The target is a plasmid stabilization protein from Micrococcales, possibly just one domain of it: MRFTQREHPEARDELRAGALWYDDPATGQELLDATLHARRSIAAAPDAWPPFGIEDRPPVVRKKRVRGFPYLVIYYVMAGEIVIVAYAHEKRLPGYWAQRVEKLT

The starting design is an antibody Fv: VH: EVQLQESGPSLVKPSQTLSLTCSVTGDSITSNFWSWIRKFPGNKLEYMGYISFYGQTIYHPSLKSRISITRDTSKNQHYLQLSSVTTEDTATYYCANGQLDYWGEGTLVTVSA VL: DIVLTQSPATLSVTPGDSVSLSCRASQSVKRILHWYQQKSHESPRLLIKYASKLESGIPSRFSGSGSGTDFTLSINSVETEDFGMYFCQQSLEPSPTFGGGTKLEIK

Computed backbone of the complex, before any changes:
Amino acid sequence: MRFTQREHPEARDELRAGALWYDDPATGQELLDATLHARRSIAAAPDAWPPFGIEDRPPVVRKKRVRGFPYLVIYYVMAGEIVIVAYAHEKRLPGYWAQRVEKLT
Amino acid sequence: EVQLQESGPSLVKPSQTLSLTCSVTGDSITSNFWSWIRKFPGNKLEYMGYISFYGQTIYHPSLKSRISITRDTSKNQHYLQLSSVTTEDTATYYCANGQLDYWGEGTLVTVSA
Amino acid sequence: DIVLTQSPATLSVTPGDSVSLSCRASQSVKRILHWYQQKSHESPRLLIKYASKLESGIPSRFSGSGSGTDFTLSINSVETEDFGMYFCQQSLEPSPTFGGGTKLEIK
């Protein structure tokens, strides 16, 4: 079954800032390309990547490393949809994105 | 032309909080990353952290429990706070943009009883 | 943290000599390596971005090369205003690190 993907607005801002950090168009594009590759890997196998939540509650939050860059794609799956909640720099506090996660009632 | 100027005390007592201000002219602080760097005696440079266009912060891991970088967009300023200082925090403190193209003049901060 | 190791620590030369300064990274930083000069009582001055891109206003006797883990700053025919400290800096990580510096001094 094919999963649709959507992206939290704050995650989009993080990726934009990440690309602009590298004040070099070629390097910024490399980050964007590696991020797209990570998102495609998530779509191909949404459950294959490590959990990254410390909460024992659904949804299970997972991480996928962006190859060659110090970024993680933080996501969960809900109702057949992949929700990208963060493009998190590896040195940021784990879980800073927690309020972006929609909870099951 | 972009200019940066540090301001704050030059002498701080151990266990106090070091507070510095960086005033930016010639650019809006919402259009760039803004960072703090320090140079220790002996010429060692340490990147302390930054605040992004969207207010996101990244800190050096060794400082994470003691550092805060904030901004006031209406004053076009960004700020460094470093808590629980010791004599090992004696250094020249610089503000700069995140990519380190533009640097302030630097301000020597001495931590001494 | 990505550690940058600069060598030599001190380089003593006569004006007119050509020199090379080394920076080695503990892991690949791609080409995301920059070079700074700092003279006494001045703020650091950016010379070269992204291993080899000379900044505007920097004399053409400065050049940079390398990628991955090994980088070189070259000064062709050192002038008296070139003496001072030279630092490499990586920004692959948005928590950048600096090398320990090379002091270029008159022999």

All structures and binding outcomes here are computed predictions, with no measured affinities behind them. Numbering runs sequentially along each chain. H: and L: mark the binder's heavy and light chains, and unprefixed residues are the target's.

The binder surrounds the target's helical Trp21 with H:Phe33, H:Tyr50, L:Ser91, L:Pro94 and L:Pro96. CDR-H2 reaches along that helix and across to His89 and Arg92. CDR-L3 hydrogen-bonds through backbone to Trp21 and Tyr22, while L:Lys49, L:Lys53 and L:Arg31 pair with the acidic Asp23, Asp24 and Glu30. This design begins as the current lead, the best so far.

Problem: How does the H:Y50F, L:S91G, L:P96K variant fare against the current lead?

Solution: It is predicted to fare far worse. All three original residues touch Trp21. The variant cannot be placed reliably, but extra backbone flexibility and a charge beside the indole ring plausibly disrupt this pocket.

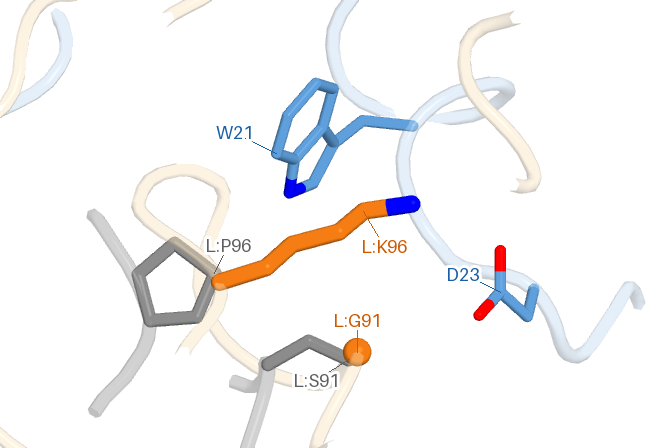
L:S91G and L:P96K near Trp21 and Asp23, with old side chains gray, new ones orange and target residues blue. Only one of the repeated predictions is pictured each time, with dashes for its possible hydrogen bonds; the text follows the consensus of the predictions, so the two can differ.

Problem: Is H:Y50W, H:G98L, H:Q99L expected to increase affinity?

Solution: No; a large decrease is expected. H:Tyr50 rests on Trp21, H:Gly98 grazes it, and H:Gln99 meets Asp23. No dependable pose emerges. Bulkier residues may crowd Trp21, and leucine offers the aspartate no polar partner.

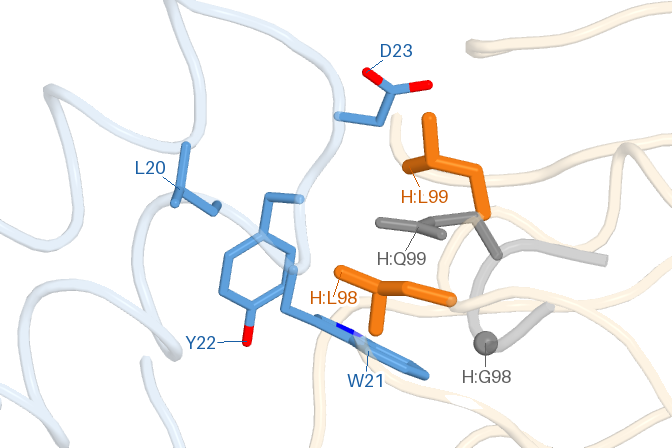
H:Q99L and H:G98L overlaid on the earlier pose, near Trp21 and Asp23.

Problem: Evaluate H:Y54H, H:Q56Y, L:I32V: better binder, worse binder, or equivalent?

Solution: A better binder, by prediction. In CDR-H2, H:His54 keeps Asp13 but gives up Ala17 and a hydrogen bond to Arg16, while H:Tyr56 keeps Arg92 and leaves Glu14. In CDR-L1, L:Val32 holds Tyr22 but releases Thr27. Elsewhere, H:Ile58 reaches Lys91, L:Tyr50 hydrogen-bonds to Asp23, and L:Glu93 loses its salt bridge to Lys91. An aromatic ring against arginine may help, though no swap can be credited alone. All three carry forward into the new current lead.

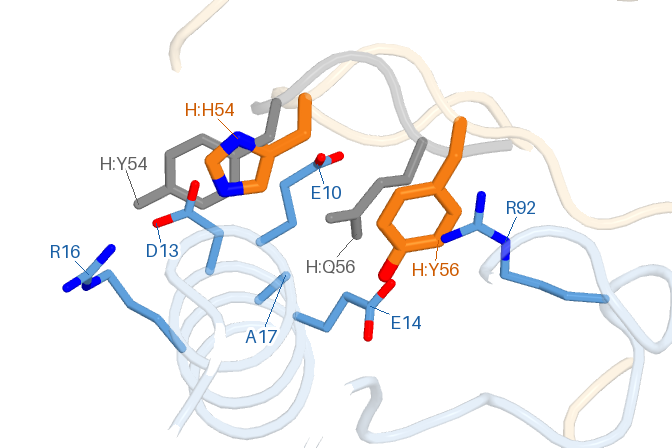
H:Y54H and H:Q56Y with Asp13, Glu14, Arg16, Ala17 and Arg92.

Problem: How does H:I58D, H:G98Y, L:P94N compare with the current lead?

Solution: It fares far worse in the model. In the lead, H:Ile58 and L:Pro94 both lie against His89 and Lys91. The variant's position is uncertain, but polar replacements may sacrifice that nonpolar contact, and tyrosine may not fit where H:Gly98 skims Trp21.

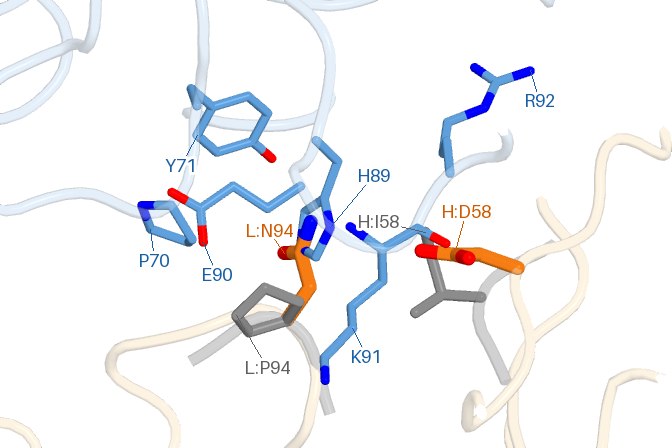
L:P94N and H:I58D overlaid on the earlier pose, near Pro70, His89, Lys91 and Arg92.

Problem: Should H:I58E, L:V32I, L:P94G raise affinity?

Solution: No; a steep drop is predicted, with no trustworthy pose. Isoleucine beside Tyr22 merely restores the starting residue, so suspicion falls on the other swaps. Glutamate might seem suited to Lys91 and Arg92, but it replaces a hydrophobic contact, and glycine removes the proline ring touching Pro70 and His89.

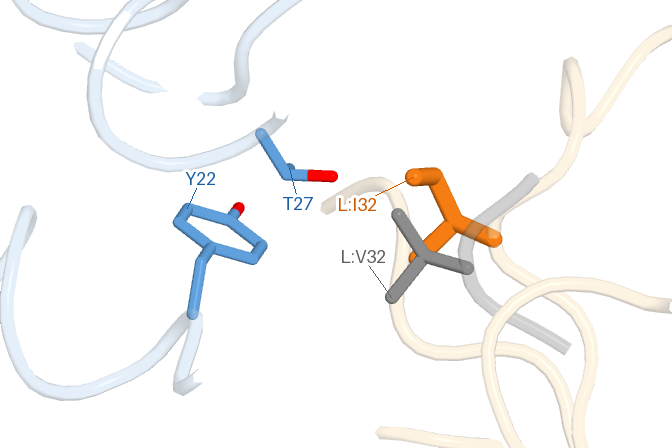
L:V32I overlaid on the earlier pose, beside Tyr22 and Thr27.

Problem: Is H:Y56F, L:K30N, L:S91K better, worse, or equivalent?

Solution: Far worse, as computed. The lead has H:Tyr56 on Arg92, L:Lys30 salt-bridged to Glu30, and L:Ser91 bonded to Trp21 through backbone. The new contacts are unresolved, but asparagine cannot form that salt bridge, and lysine may be too long beside Trp21.

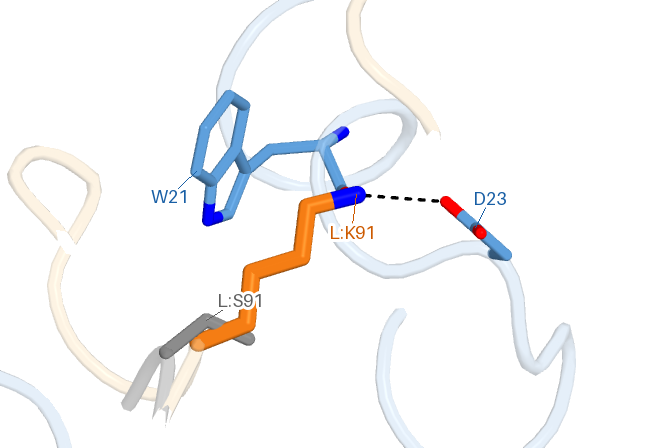
L:S91K near Trp21 and Asp23.

Problem: Describe how H:F53A, L:L92F, L:P96Y fares against the current lead.

Solution: It is predicted to do much worse and finds no clear placement. Alanine probably falls short of Ala17 and Leu20, which H:Phe53 covers. Aromatic rings may also overfill the spaces where L:Leu92 meets Tyr22 and Phe69 and where L:Pro96 meets Trp21.

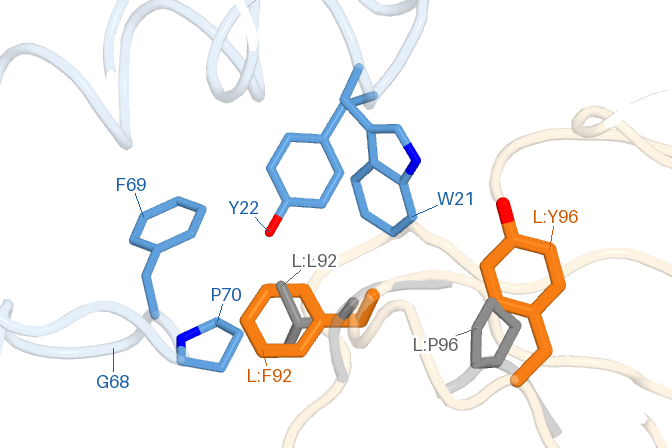
L:L92F and L:P96Y near Trp21, Tyr22 and Phe69.

Problem: Is tighter binding expected from H:Y56R, H:I58S, L:L92I?

Solution: No; much weaker binding is expected. With no firm pose, the reasons are inferred. Arginine in place of H:Tyr56 would face Arg92, a like charge, and serine shrinks H:Ile58's surface against His89. Isoleucine branches closer to the backbone than leucine, perhaps disturbing the bond to Tyr22.

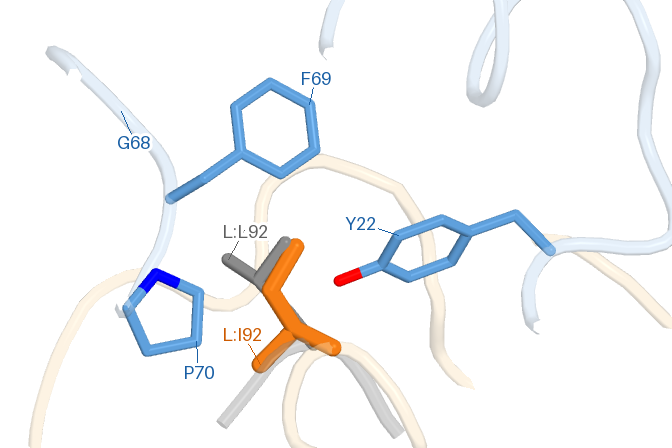
L:L92I near Tyr22, Phe69 and Pro70.

Problem: Evaluate H:F33W, H:F53I, L:L92W against the current lead.

Solution: A far worse binder by prediction, with no settled pose. The two phenylalanines cover Ala17 and Leu20, with H:Phe33 also touching Trp21, while L:Leu92 sits against Tyr22 and Phe69. Every replacement is hydrophobic, so size or shape seems the likelier problem.

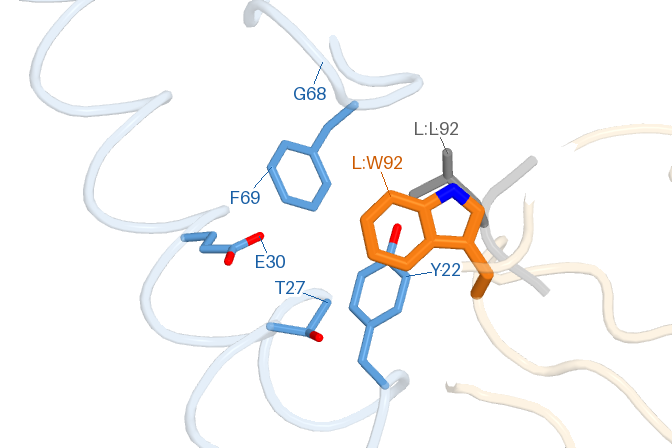
L:L92W near Tyr22, Thr27 and Phe69.

Problem: How does the H:F33I, L:L92Y, L:E93N variant fare?

Solution: Far worse in the prediction, and its placement is unclear. L:Glu93 only brushes Pro70, so the other swaps seem likelier causes. Isoleucine may not span Ala17, Leu20 and Trp21 as H:Phe33 does, and tyrosine may crowd Tyr22 and Phe69.

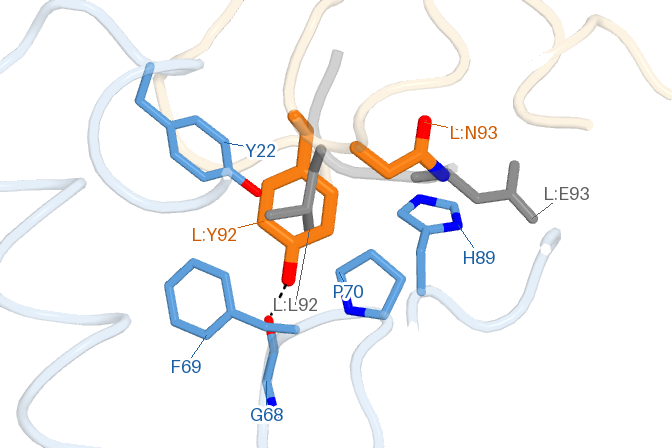
L:L92Y and L:E93N near Tyr22, Phe69 and Pro70.

Problem: Is H:Y50M, L:Y50G, L:S91D likely to increase affinity?

Solution: No; a large loss is predicted. In CDR-L2, L:Tyr50 hydrogen-bonds to Asp23 and lies against Asp24 and Thr27, which glycine can hardly reproduce. The other swaps remove a ring and add a charge beside Trp21. No reliable pose shows which matters most.

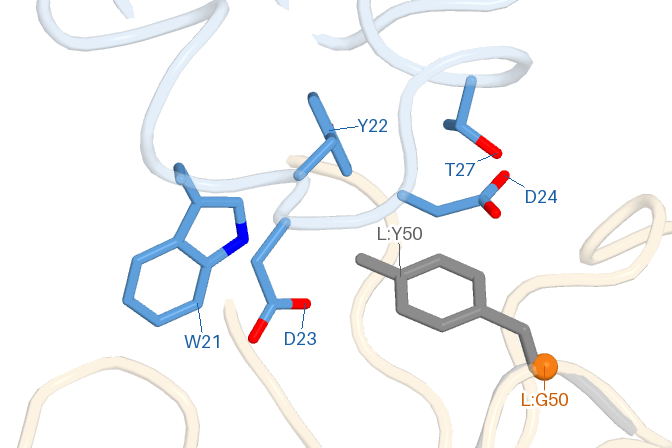
L:Y50G overlaid on the earlier pose, near Asp23, Asp24 and Thr27.

Problem: Does H:H54F, L:P94G, L:S95P give a better, worse, or equivalent binder?

Solution: A far worse one, as modelled, with an uncertain pose. Phenylalanine offers Asp13 none of histidine's polarity, and glycine strips away L:Pro94's contact with Pro70, His89 and Lys91. L:Ser95 scarcely reaches Lys91, so its contacts explain little.

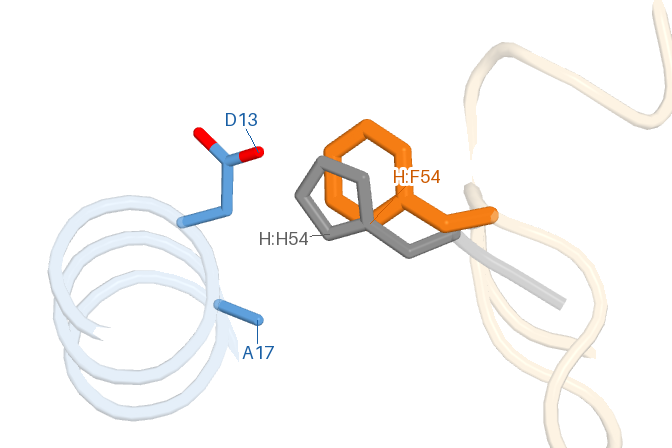
H:H54F overlaid on the earlier pose, near Asp13 and Ala17.

Problem: How does H:F33Q, H:I58D, L:L92Y fare?

Solution: It is predicted to fare far worse and cannot be positioned with confidence. Polar residues replace hydrophobic ones facing Trp21 and His89, and a larger ring replaces the leucine against Tyr22 and Phe69. Any of these could spoil the fit.

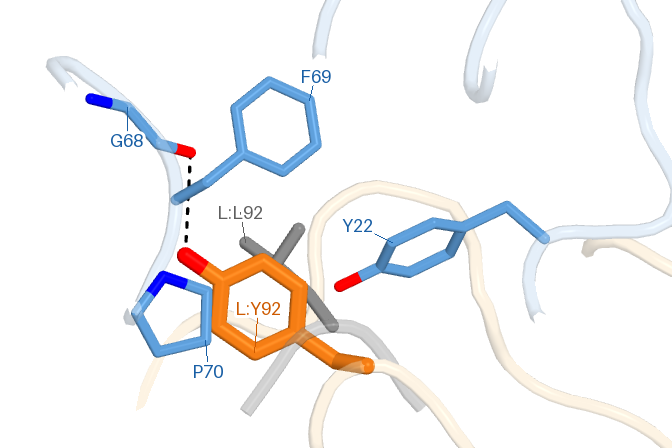
L:L92Y near Tyr22, Gly68 and Phe69.

Problem: Is H:F33L, H:Y50R, H:H54D expected to improve affinity?

Solution: No; a decrease is expected. H:Leu33 and H:Arg50 still touch Trp21, but the leucine loses Ala17 and Leu20. H:Asp54 puts a negative charge near Asp13, probably repelling it. H:Ile58 also slips off Lys91 and Arg92, and new contacts from L:Leu92 and L:Glu93 to Pro70 apparently do not compensate.

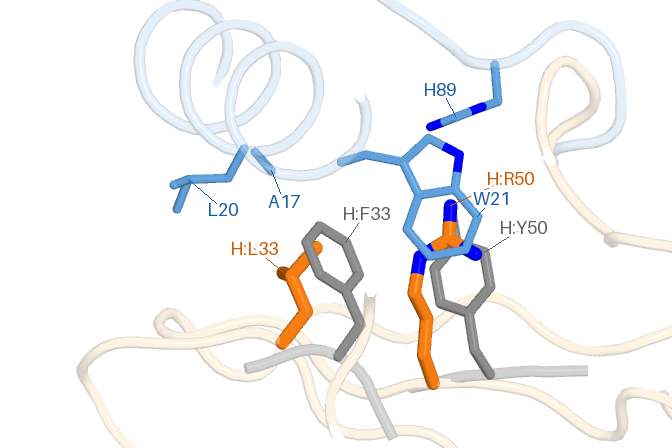
H:F33L and H:Y50R with Ala17, Leu20, Trp21 and His89.

Problem: Judge H:Y50L, H:I58E, H:G98R: better, worse, or equivalent?

Solution: Far worse, by computation, with no credible pose. Beside Trp21, leucine removes an aromatic ring and arginine adds bulk and charge where glycine had no side chain. Glutamate again displaces H:Ile58 from His89, Lys91 and Arg92, suggesting that opposite charge alone is not enough here.

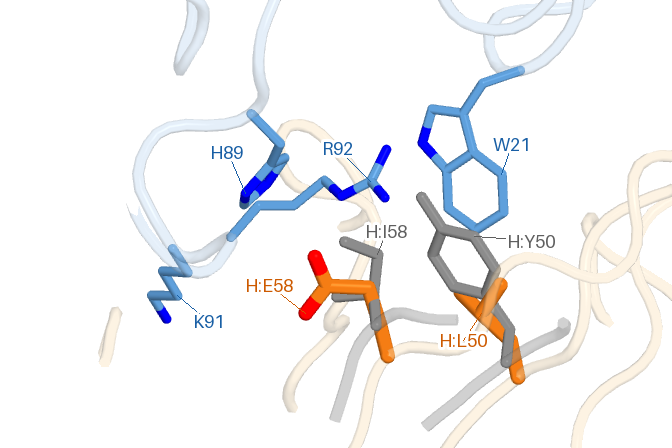
H:I58E and H:Y50L near Trp21, His89, Lys91 and Arg92.

Problem: How does H:G98S, H:Q99Y, L:Y50N fare against the current lead?

Solution: Much worse, the model predicts, leaving the new contacts unknown. H:Gln99 and L:Tyr50 both meet Asp23. Asparagine can hydrogen-bond but probably lacks tyrosine's reach, while the CDR-H3 swaps may crowd Trp21 and Asp23.

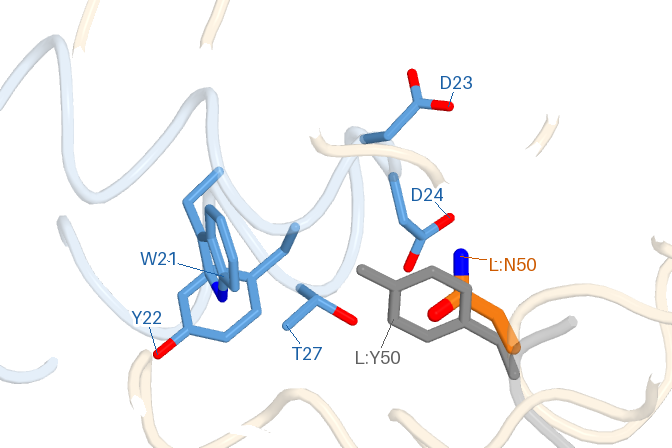
L:Y50N near Trp21, Asp23, Asp24 and Thr27.

Problem: Is H:F53L, H:Q99K, L:S95P expected to increase affinity?

Solution: Yes, an increase is expected. H:Lys99 turns a simple contact with Asp23 into a salt bridge, and H:Asp101 no longer sits close to that like charge. H:Leu53 keeps Ala17 and Leu20, while L:Pro95 makes no lasting target contact. Elsewhere, H:His54 moves from Asp13 to Glu14, H:Tyr56 gains His89, H:Ile58 loses Arg92, and L:Tyr50 bonds to the Trp21 backbone. Better charge pairing is a plausible cause, though it is not isolated. The current lead takes on all three swaps.

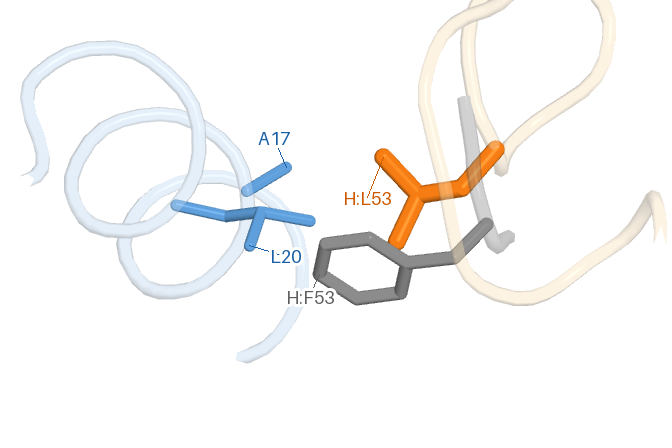
H:F53L beside Ala17 and Leu20.

Problem: Evaluate H:Y56L, L:R31N, L:L92D: better binder, worse binder, or equivalent?

Solution: A far worse binder is predicted, with no dependable pose. L:Arg31 has no persistent target contact in this lead, which points toward the other swaps. Leucine removes the ring against His89 and Arg92, and aspartate brings charge to the nonpolar faces of Tyr22 and Phe69.

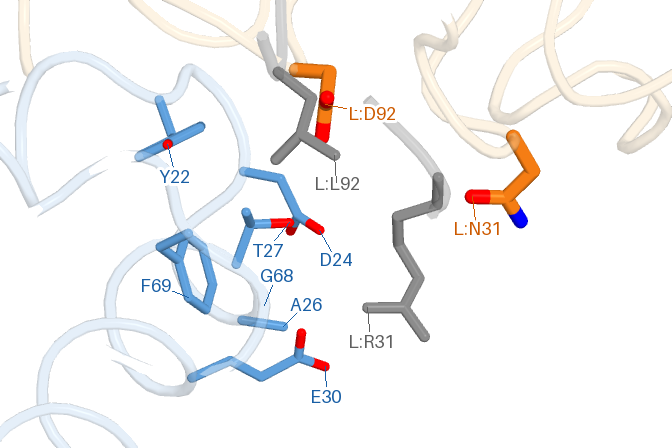
L:L92D and L:R31N near Tyr22, Asp24, Glu30 and Phe69.

The best design overall combines H:F53L, H:Y54H, H:Q56Y, H:Q99K, L:I32V and L:S95P. It is predicted to bind far better than the start, with moderate confidence in its modelled interface: VH: EVQLQESGPSLVKPSQTLSLTCSVTGDSITSNFWSWIRKFPGNKLEYMGYISLHGYTIYHPSLKSRISITRDTSKNQHYLQLSSVTTEDTATYYCANGKLDYWGEGTLVTVSA VL: DIVLTQSPATLSVTPGDSVSLSCRASQSVKRVLHWYQQKSHESPRLLIKYASKLESGIPSRFSGSGSGTDFTLSINSVETEDFGMYFCQQSLEPPPTFGGGTKLEIK

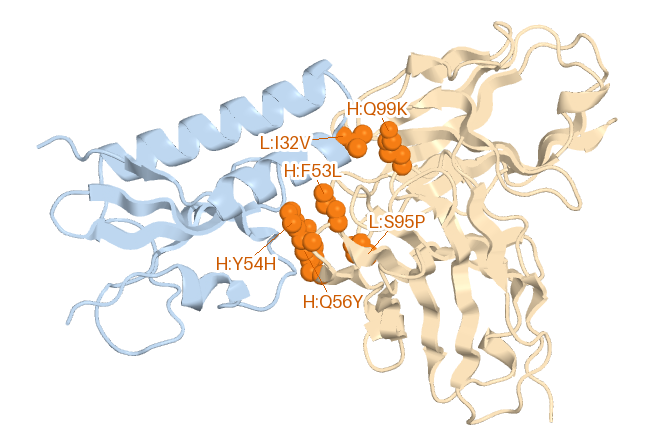
The whole final complex, target pale blue and binder pale orange, with side chains that differ from the start as orange spheres.

Because swaps always come in groups, preferences at single positions remain inferences. The predictions favor a close-fitting, uncharged pocket for Trp21, built from aromatic H:Phe33 and H:Tyr50 and compact L:Ser91 and L:Pro96, with H:Gly98 left small. They favor leucine or phenylalanine at H:53 over Ala17 and Leu20, and L:Leu92 against Tyr22 and Phe69. The acidic Asp23 and Asp24 are best met by H:Lys99, L:Lys49, L:Lys53 and the hydrogen-bonding L:Tyr50, while the patch from His89 to Arg92 suits H:Tyr56, H:Ile58 and L:Pro94. The predictions argue against acidic residues at H:58 or near Asp13, added bulk around Trp21, replacing L:Leu92, and shrinking L:Tyr50 or L:Pro94.